The target is an AMP-binding enzyme from an unclassified Caballeronia, possibly a single domain of it.

Target sequence: YDDHMFFLYGRSDDTLKIAGKRVGPTEIEDVVVSLQAVAEAAAVGIADPQKGHRLVVFVVFDEMSTEAQSDDYLSEQIKRIVRRKVGRAFAPSEVHVVGELPKTRSGKVMRRLIKRAYERQPLGDIASLENPSALCAIRALSRTD

Starting binder sequence: PISIRELYEIVKRIYIIAKRAYKRLRRMRFNGRFSEGEREEYDFYNRLIWYLRRLLRRLRRLL

Computed backbone of the complex, before any changes:
């Protein structure tokens, strides 16, 4: 039954398959947002030649409620909390601190656009995207290896 | 009249309170006990904290 849970069935059907195990991106995001330093988080599965998909997490630092700290320190906190609360298989491969996440006007994070921008794929329909500048920053982070 | 700094501090206080409510609702959703009323409340706080962060960033530039 694990292989049938990948497929999208609406807003909550962005199920990720990482190392042969399934997880909802909201499960990861909820754990990450529990950190006071995190204002927002998005968890996406990025295509990986060896693993099929790797987990990449994008976060917005909450400068309104937290003293300045290095991106590396925050990244390690995030990897540690996801490993402990969700599972070792779901420790993020990468964590990126960004200024904003791409959102609809209602404030919902557009994970599909994050994934496509990071993978350097055509974005598709962007009619609902409120803040296009968020995708430029994400595309700039994409790896070329 | 209220100064930009006073407005910033008021909005920041509202943001911190709203973020706590949002985080509580996120935990309830994760645990699978999310009613229709709680879903609407979650959507409201999600939009509110995003709006407040954008507002706080604009106010900060004016300081």

All structures and outcomes below are computed predictions, and none has been checked by experiment.

## Mutant 1: position 12

The edit puts tyrosine in place of Lys12, which lies in the binder's first helix and rests against the target's Met64. In terms of predicted binding, this is a large step backward from the starting design. The mutant has no reliable docked structure, so the cause is uncertain, but a rigid ring may fit this spot less well than a flexible, positively charged chain.

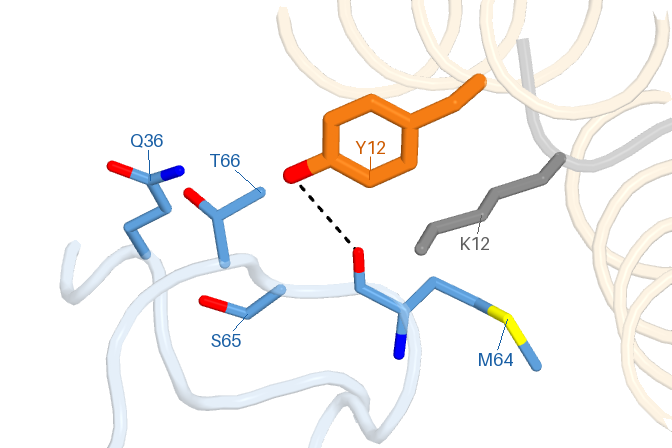
Tyrosine in place of Lys12 near target Gln36, Met64, Ser65 and Thr66, with the old side chain gray, the new one orange and the target's residues blue. Here and below, any dashes link polar atoms that lie close in one sampled model; some don't hold up in repeat predictions, and the text doesn't count them.

## Mutant 2: position 53

Glutamine goes in place of Arg53, a second-helix residue that touches target Ala39, hydrogen-bonds to the Phe61 backbone and forms salt bridges with Asp62 and Glu63. The mutant is predicted to bind far less tightly than the starting design. Its placement on the target is unresolved. Shorter and uncharged, glutamine probably cannot satisfy this acidic loop.

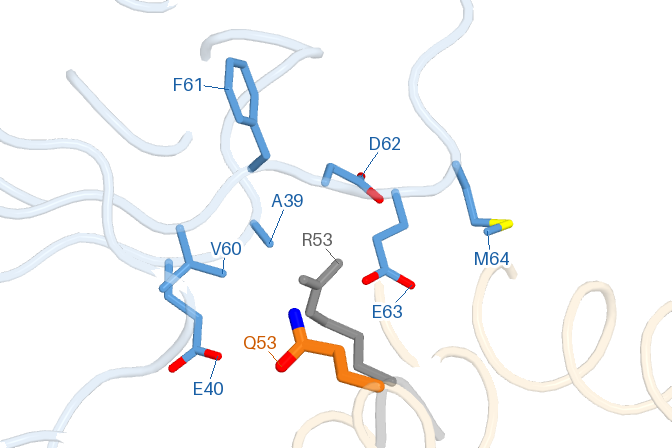
Glutamine in place of Arg53, with target Ala39, Glu40 and Val60 through Met64.

## Mutant 3: positions 29, 39 and 56

This mutant has tyrosine in place of Arg29, alanine in place of Arg39 and valine in place of Leu56. Arg29, in the first helix, pairs with target Asp30. In the second, Arg39 has no steady partner and Leu56 meets target Met64. The computed effect on binding is unfavorable, and no dependable pose emerges. Losing the salt bridge or shortening the leucine could be responsible, but the edits cannot be separated.

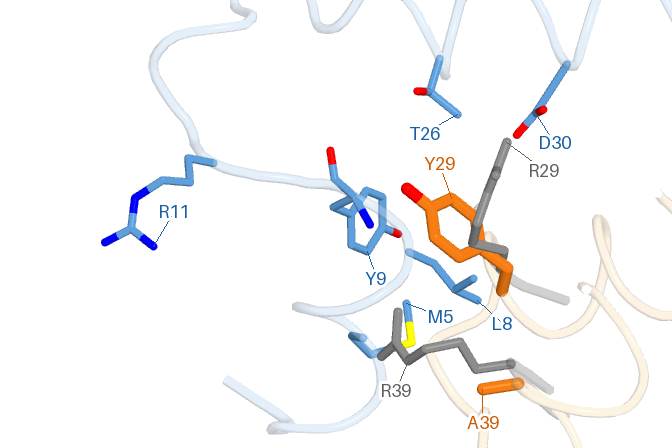
Tyrosine in place of Arg29 and alanine in place of Arg39, with target residues including Leu8, Thr26 and Asp30.

## Mutant 4: position 50

The edit is leucine in place of Trp50, whose ring extends from the second helix to target Lys103, Arg105, Gly107 and Glu130. The modelled interface becomes much weaker, and the binder's position is uncertain. Leucine offers neither a broad face nor a hydrogen-bonding group, and this polar loop region may need at least one of them.

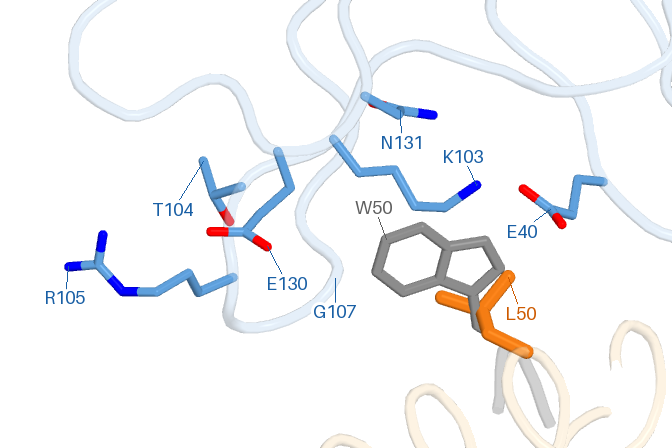
Leucine in place of Trp50, with target residues including Lys103, Arg105, Gly107 and Glu130.

## Mutant 5: positions 12, 43 and 57

The edits are glutamate in place of Lys12, glutamate in place of Asp43 and proline in place of Arg57. Lys12 touches target Met64, Asp43 has no lasting contact, and Arg57, in the second helix, engages target Glu63 and the Gly99 backbone. Predicted affinity is sharply reduced, with no trustworthy pose. Proline could distort the helix as well as remove a salt bridge, and Glu12 brings negative charge toward an acidic loop, though neither is tested alone.

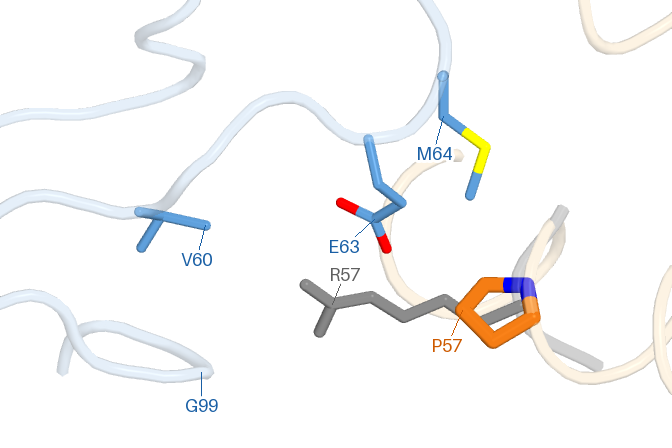
Proline in place of Arg57, with the mutant laid onto the earlier design's pose beside target Val60, Glu63, Met64 and Gly99.

## Mutant 6: positions 23, 46 and 50

Here glutamine stands in place of Lys23, threonine in place of Asn46 and glutamine in place of Trp50. Lys23 (first helix) and Asn46 (second) hydrogen-bond to the target backbone at Val33 and Gly107 respectively, while Trp50 covers the loop around Lys103. The sequence is predicted to bind about as tightly as the starting design, which remains the best design so far.

Gln23 keeps the Val33 bond, Thr46 touches Gly107, and Gln50 meets Lys103 and bonds to the Gly107 backbone. The binder's Arg57 loses its bond to Gly99. A hydrogen bond may let glutamine cope where leucine does not, although the accompanying edits could contribute.

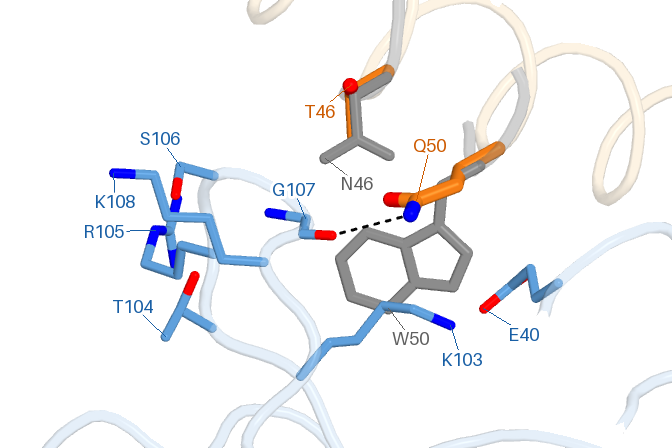
Glutamine in place of Trp50 and threonine in place of Asn46, with target Glu40 and Lys103 through Lys108.

## Mutant 7: position 56

Isoleucine goes in place of Leu56, which lies against target Met64. For predicted binding, this is a step backward. Ile56 still reaches Met64, but the binder's Arg53 trades its salt bridges with Asp62 and Glu63 for one with Glu40, and its Lys19 no longer rests against Asp62. Branching closer to the backbone may shift how the helix sits on this loop.

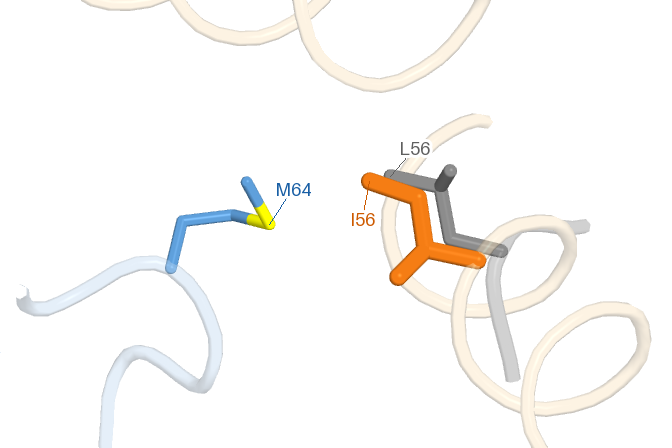
Isoleucine in place of Leu56 beside target Met64.

## Mutant 8: position 46

The edit puts lysine in place of Asn46, the hydrogen-bond partner of the target's Gly107 backbone. This mutant is expected to bind less tightly than the best design so far. It does not dock convincingly, so no contacts explain the result. Lysine may simply be a poor substitute for the amide against this loop.

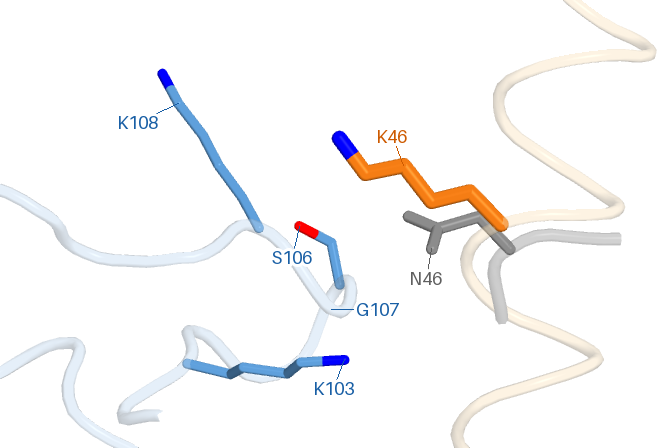
Lysine in place of Asn46, with target Lys103, Ser106, Gly107 and Lys108.

## Mutant 9: positions 12, 26 and 47

This mutant has arginine in place of Lys12, histidine in place of Arg26 and leucine in place of Arg47. Lys12 touches target Met64. Arg26, in the first helix, lies across target Asp30 and Val33 and forms a salt bridge with the former, while Arg47, in the second, meets target Ser106. The computed effect on binding is favorable, and all three edits are carried forward.

Arg12 hydrogen-bonds to the Met64 backbone, His26 bonds to the Asp30 backbone while still covering Asp30 and Val33, and Leu47 keeps the Ser106 contact. The binder's Tyr22 and Phe30 gain contacts with Val33 and Val31 respectively, though Asn46 loses its Gly107 bond. A closer fit along the target helix is plausible, but no single edit can take the credit.

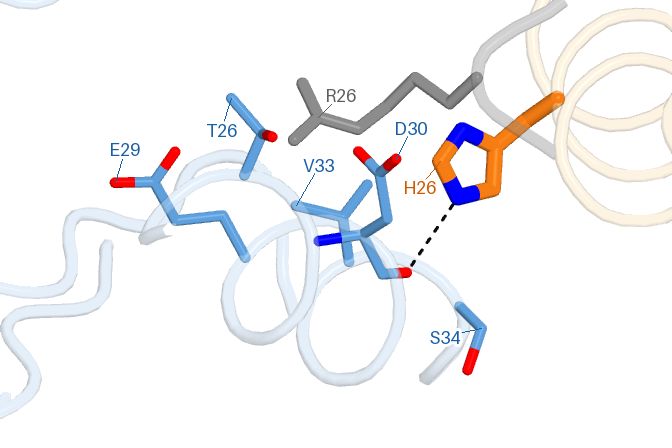
Histidine in place of Arg26, with target Thr26, Glu29, Asp30, Val33 and Ser34.

## Mutant 10: positions 15, 53 and 57

The edits are asparagine in place of Tyr15, isoleucine in place of Arg53 and glutamine in place of Arg57. Tyr15, in the first helix, bonds to target Asp62 and touches Met64. Arg53 pairs with target Asp62 and Glu63, and Arg57 with Glu63. The predicted interface becomes far weaker, and the binder finds no convincing position. Stripping these partners from the acidic loop is the likely cause, consistent with mutant 2.

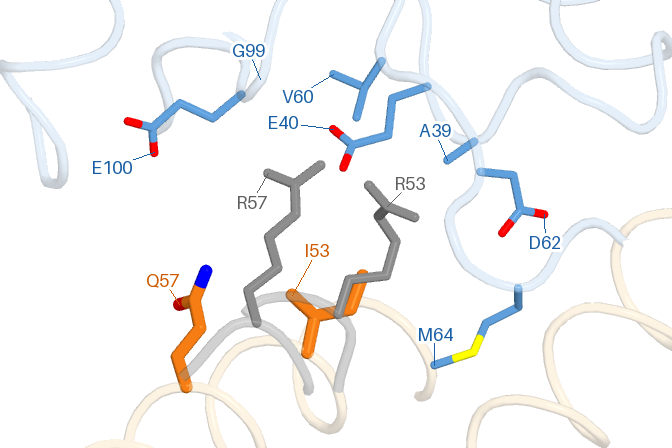
Isoleucine in place of Arg53 and glutamine in place of Arg57, with target residues including Ala39, Asp62, Met64 and Gly99.

## Mutant 11: position 19

Methionine goes in place of Lys19, a first-helix residue that forms a salt bridge with target Asp62 and hydrogen-bonds to Ser65 and the Gln36 backbone. Predicted affinity improves, and the edit is kept. Met19 lies against target Ala39, the binder's Lys23 gains a bond to the Val38 backbone, and His26 switches from the backbone of Asp30 to its side chain. Burying a charge is costly, so a nonpolar chain may suit this spot better despite the lost polar bonds.

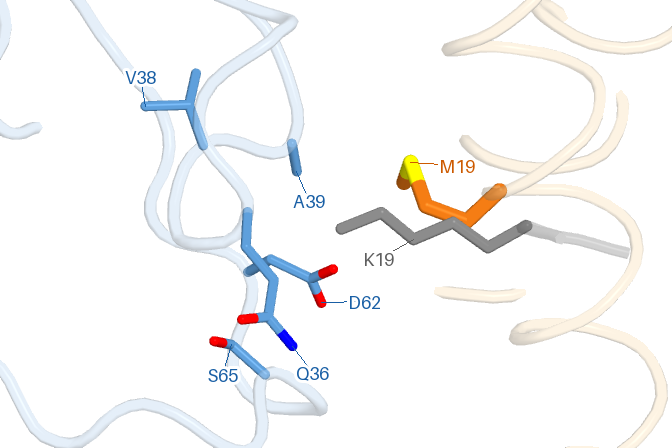
Methionine in place of Lys19, with target Gln36, Val38, Ala39, Asp62 and Ser65.

## Mutant 12: position 56

The edit is methionine in place of Leu56, the neighbor of target Met64. The sequence is predicted to bind much more loosely than the best design so far. Met56 holds no steady contact. Farther away, the binder's Arg29 and Phe30 lose touch with Thr26 and Glu27 respectively, while His26 reaches Ser34 and Tyr51 bonds to the Arg105 backbone. Together with the isoleucine result, this suggests that leucine's shape matters more than hydrophobicity alone.

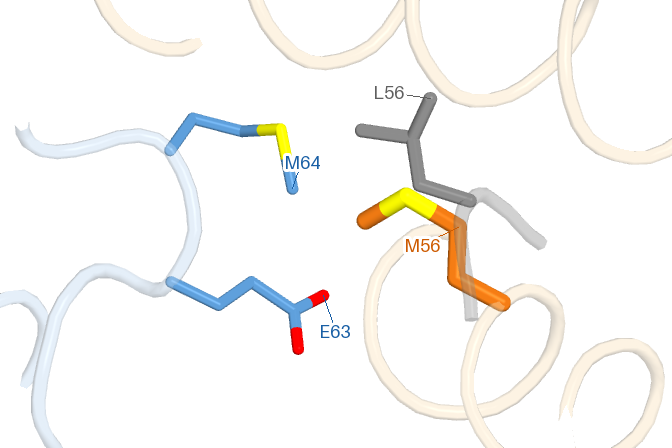
Methionine in place of Leu56, with target Glu63 and Met64.

## Mutant 13: position 38

Aspartate goes in place of Glu38, a second-helix residue with no stable target contact. In terms of modelled binding, this is a step backward. Asp38 also stays clear of the target, yet the binder's Arg53 and Leu56 lose their contacts with Ala39 and Met64 respectively. No direct contact explains this, though aspartate's lower helix propensity could play a part.

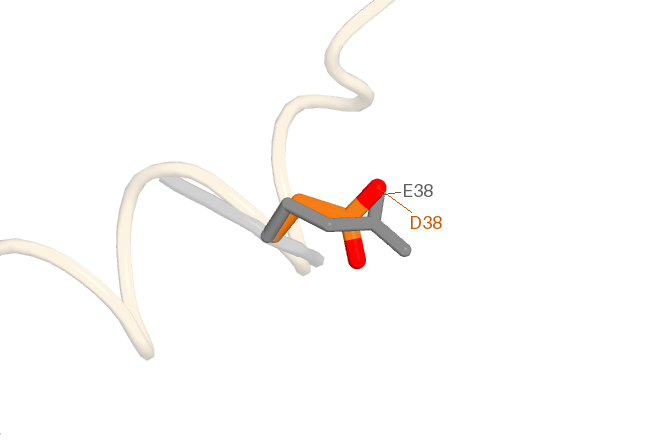
Aspartate in place of Glu38, with the old binder laid onto the new pose and no target residue close enough to draw.

## Mutant 14: position 26

The edit puts tyrosine in place of His26, which hydrogen-bonds to target Asp30 and lies over Asp30 and Val33. The mutant is predicted to bind far less tightly than the best design so far. Tyr26 touches Glu29, Asp30 and Val33 but makes no hydrogen bond. The binder's Tyr15, Arg29 and Phe30 lose close contact with Asp62, Asp30 and Val31 respectively. The larger ring probably displaces the first helix while leaving Asp30 less well satisfied.

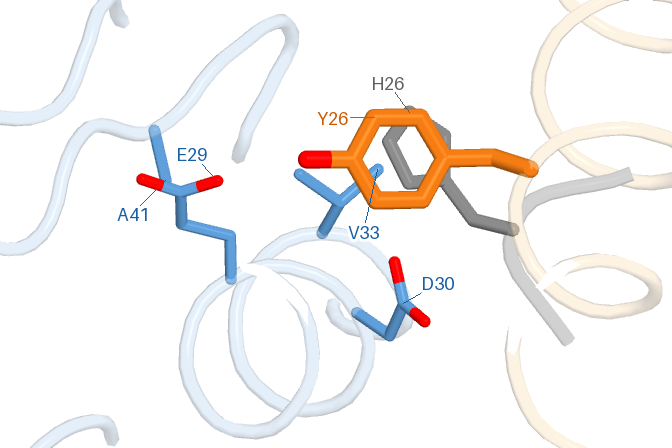
Tyrosine in place of His26, with target Glu29, Asp30, Val33 and Ala41.

## Mutant 15: position 16

Leucine goes in place of Ile16, a first-helix residue without a steady target partner. The predicted effect on binding is favorable, and the edit is carried forward. Leu16 reaches target Ser65, the binder's Arg12 regains its bond to the Met64 backbone, and Arg53 turns from Glu40 to pair with Asp62 and Glu63. Leucine's shape and stronger helix preference may help seat the binder against this loop.

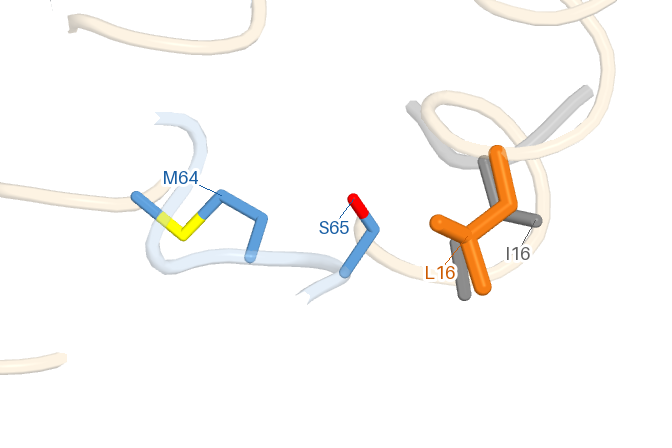
Leucine in place of Ile16, with target Met64 and Ser65.

## Mutant 16: position 46

The edit is arginine in place of Asn46, which in the current design again bonds to the target's Gly107 backbone. The modelled interface becomes neither stronger nor weaker, and asparagine stays. Arg46 lies along target Gly107 and Lys108, and the binder's Trp50 gains contact with Asn131, perhaps offsetting the lost bond. Charge or length alone is therefore unlikely to explain the lysine result, although that came from an earlier design.

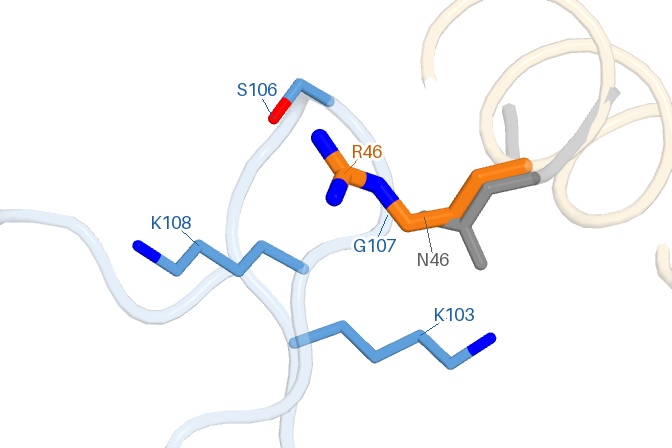
Arginine in place of Asn46, with target Lys103, Ser106, Gly107 and Lys108.

## Mutant 17: position 39

Glutamate goes in place of Arg39, which only grazes target Leu8 from the second helix. Predicted affinity is essentially unchanged, and the edit is not kept. Glu39 has no persistent contact, while the binder's Asp43 gains a salt bridge with Lys108. The position probably lies too far out for its charge to matter much.

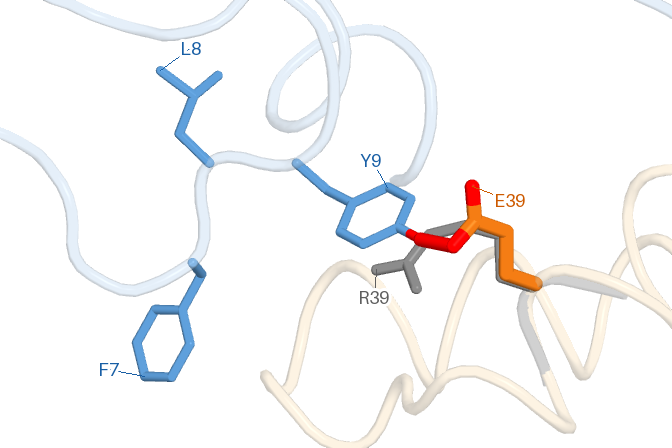
Glutamate in place of Arg39, with target Phe7, Leu8 and Tyr9.

## Final design

The best design overall is mutant 15, which carries Arg12, Leu16, Met19, His26 and Leu47. It is predicted to bind far better than the starting design, with a confidently modelled interface.

Final sequence: PISIRELYEIVRRIYLIAMRAYKRLHRMRFNGRFSEGEREEYDFYNLLIWYLRRLLRRLRRLL

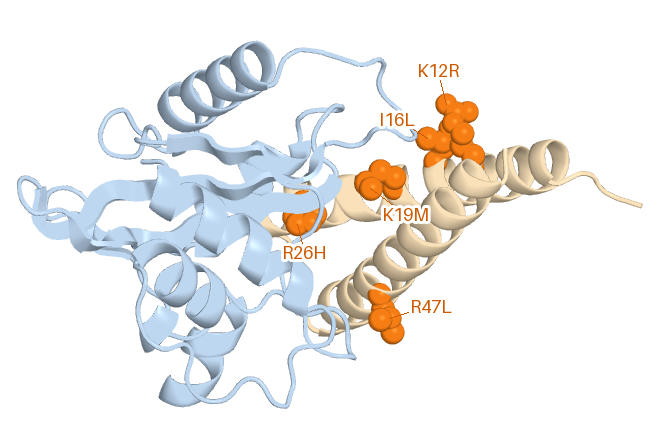
The whole final complex, with the target pale blue, the binder pale orange and the side chains that differ from the start as orange spheres.

## What the predictions favor

At the target's loop from Asp62 to Ser65, the predictions favor a positive charge at binder position 53, supported by Tyr15, Arg57 and Arg12, which are less clearly tested. Nonpolar residues complete this region: leucine at 56 against Met64, leucine at 16 against Ser65 and methionine at 19 against Ala39.

Along the target helix bearing Asp30 and Val33, they favor a compact hydrogen-bonding residue such as histidine at binder position 26, with Arg29 pairing with Asp30, Phe30 covering Val31 and a hydrogen-bond donor at 23. At the target's loop from Lys103 to Lys108, position 50 appears to need a broad ring or a hydrogen-bonding group, while 46 accepts asparagine or arginine.

The predictions argue against tyrosine at binder positions 12 or 26, lysine at 46, leucine at 50, a neutral residue at 53, and isoleucine or methionine at 56. Even a conservative edit away from the interface, such as aspartate at 38, can lower predicted affinity.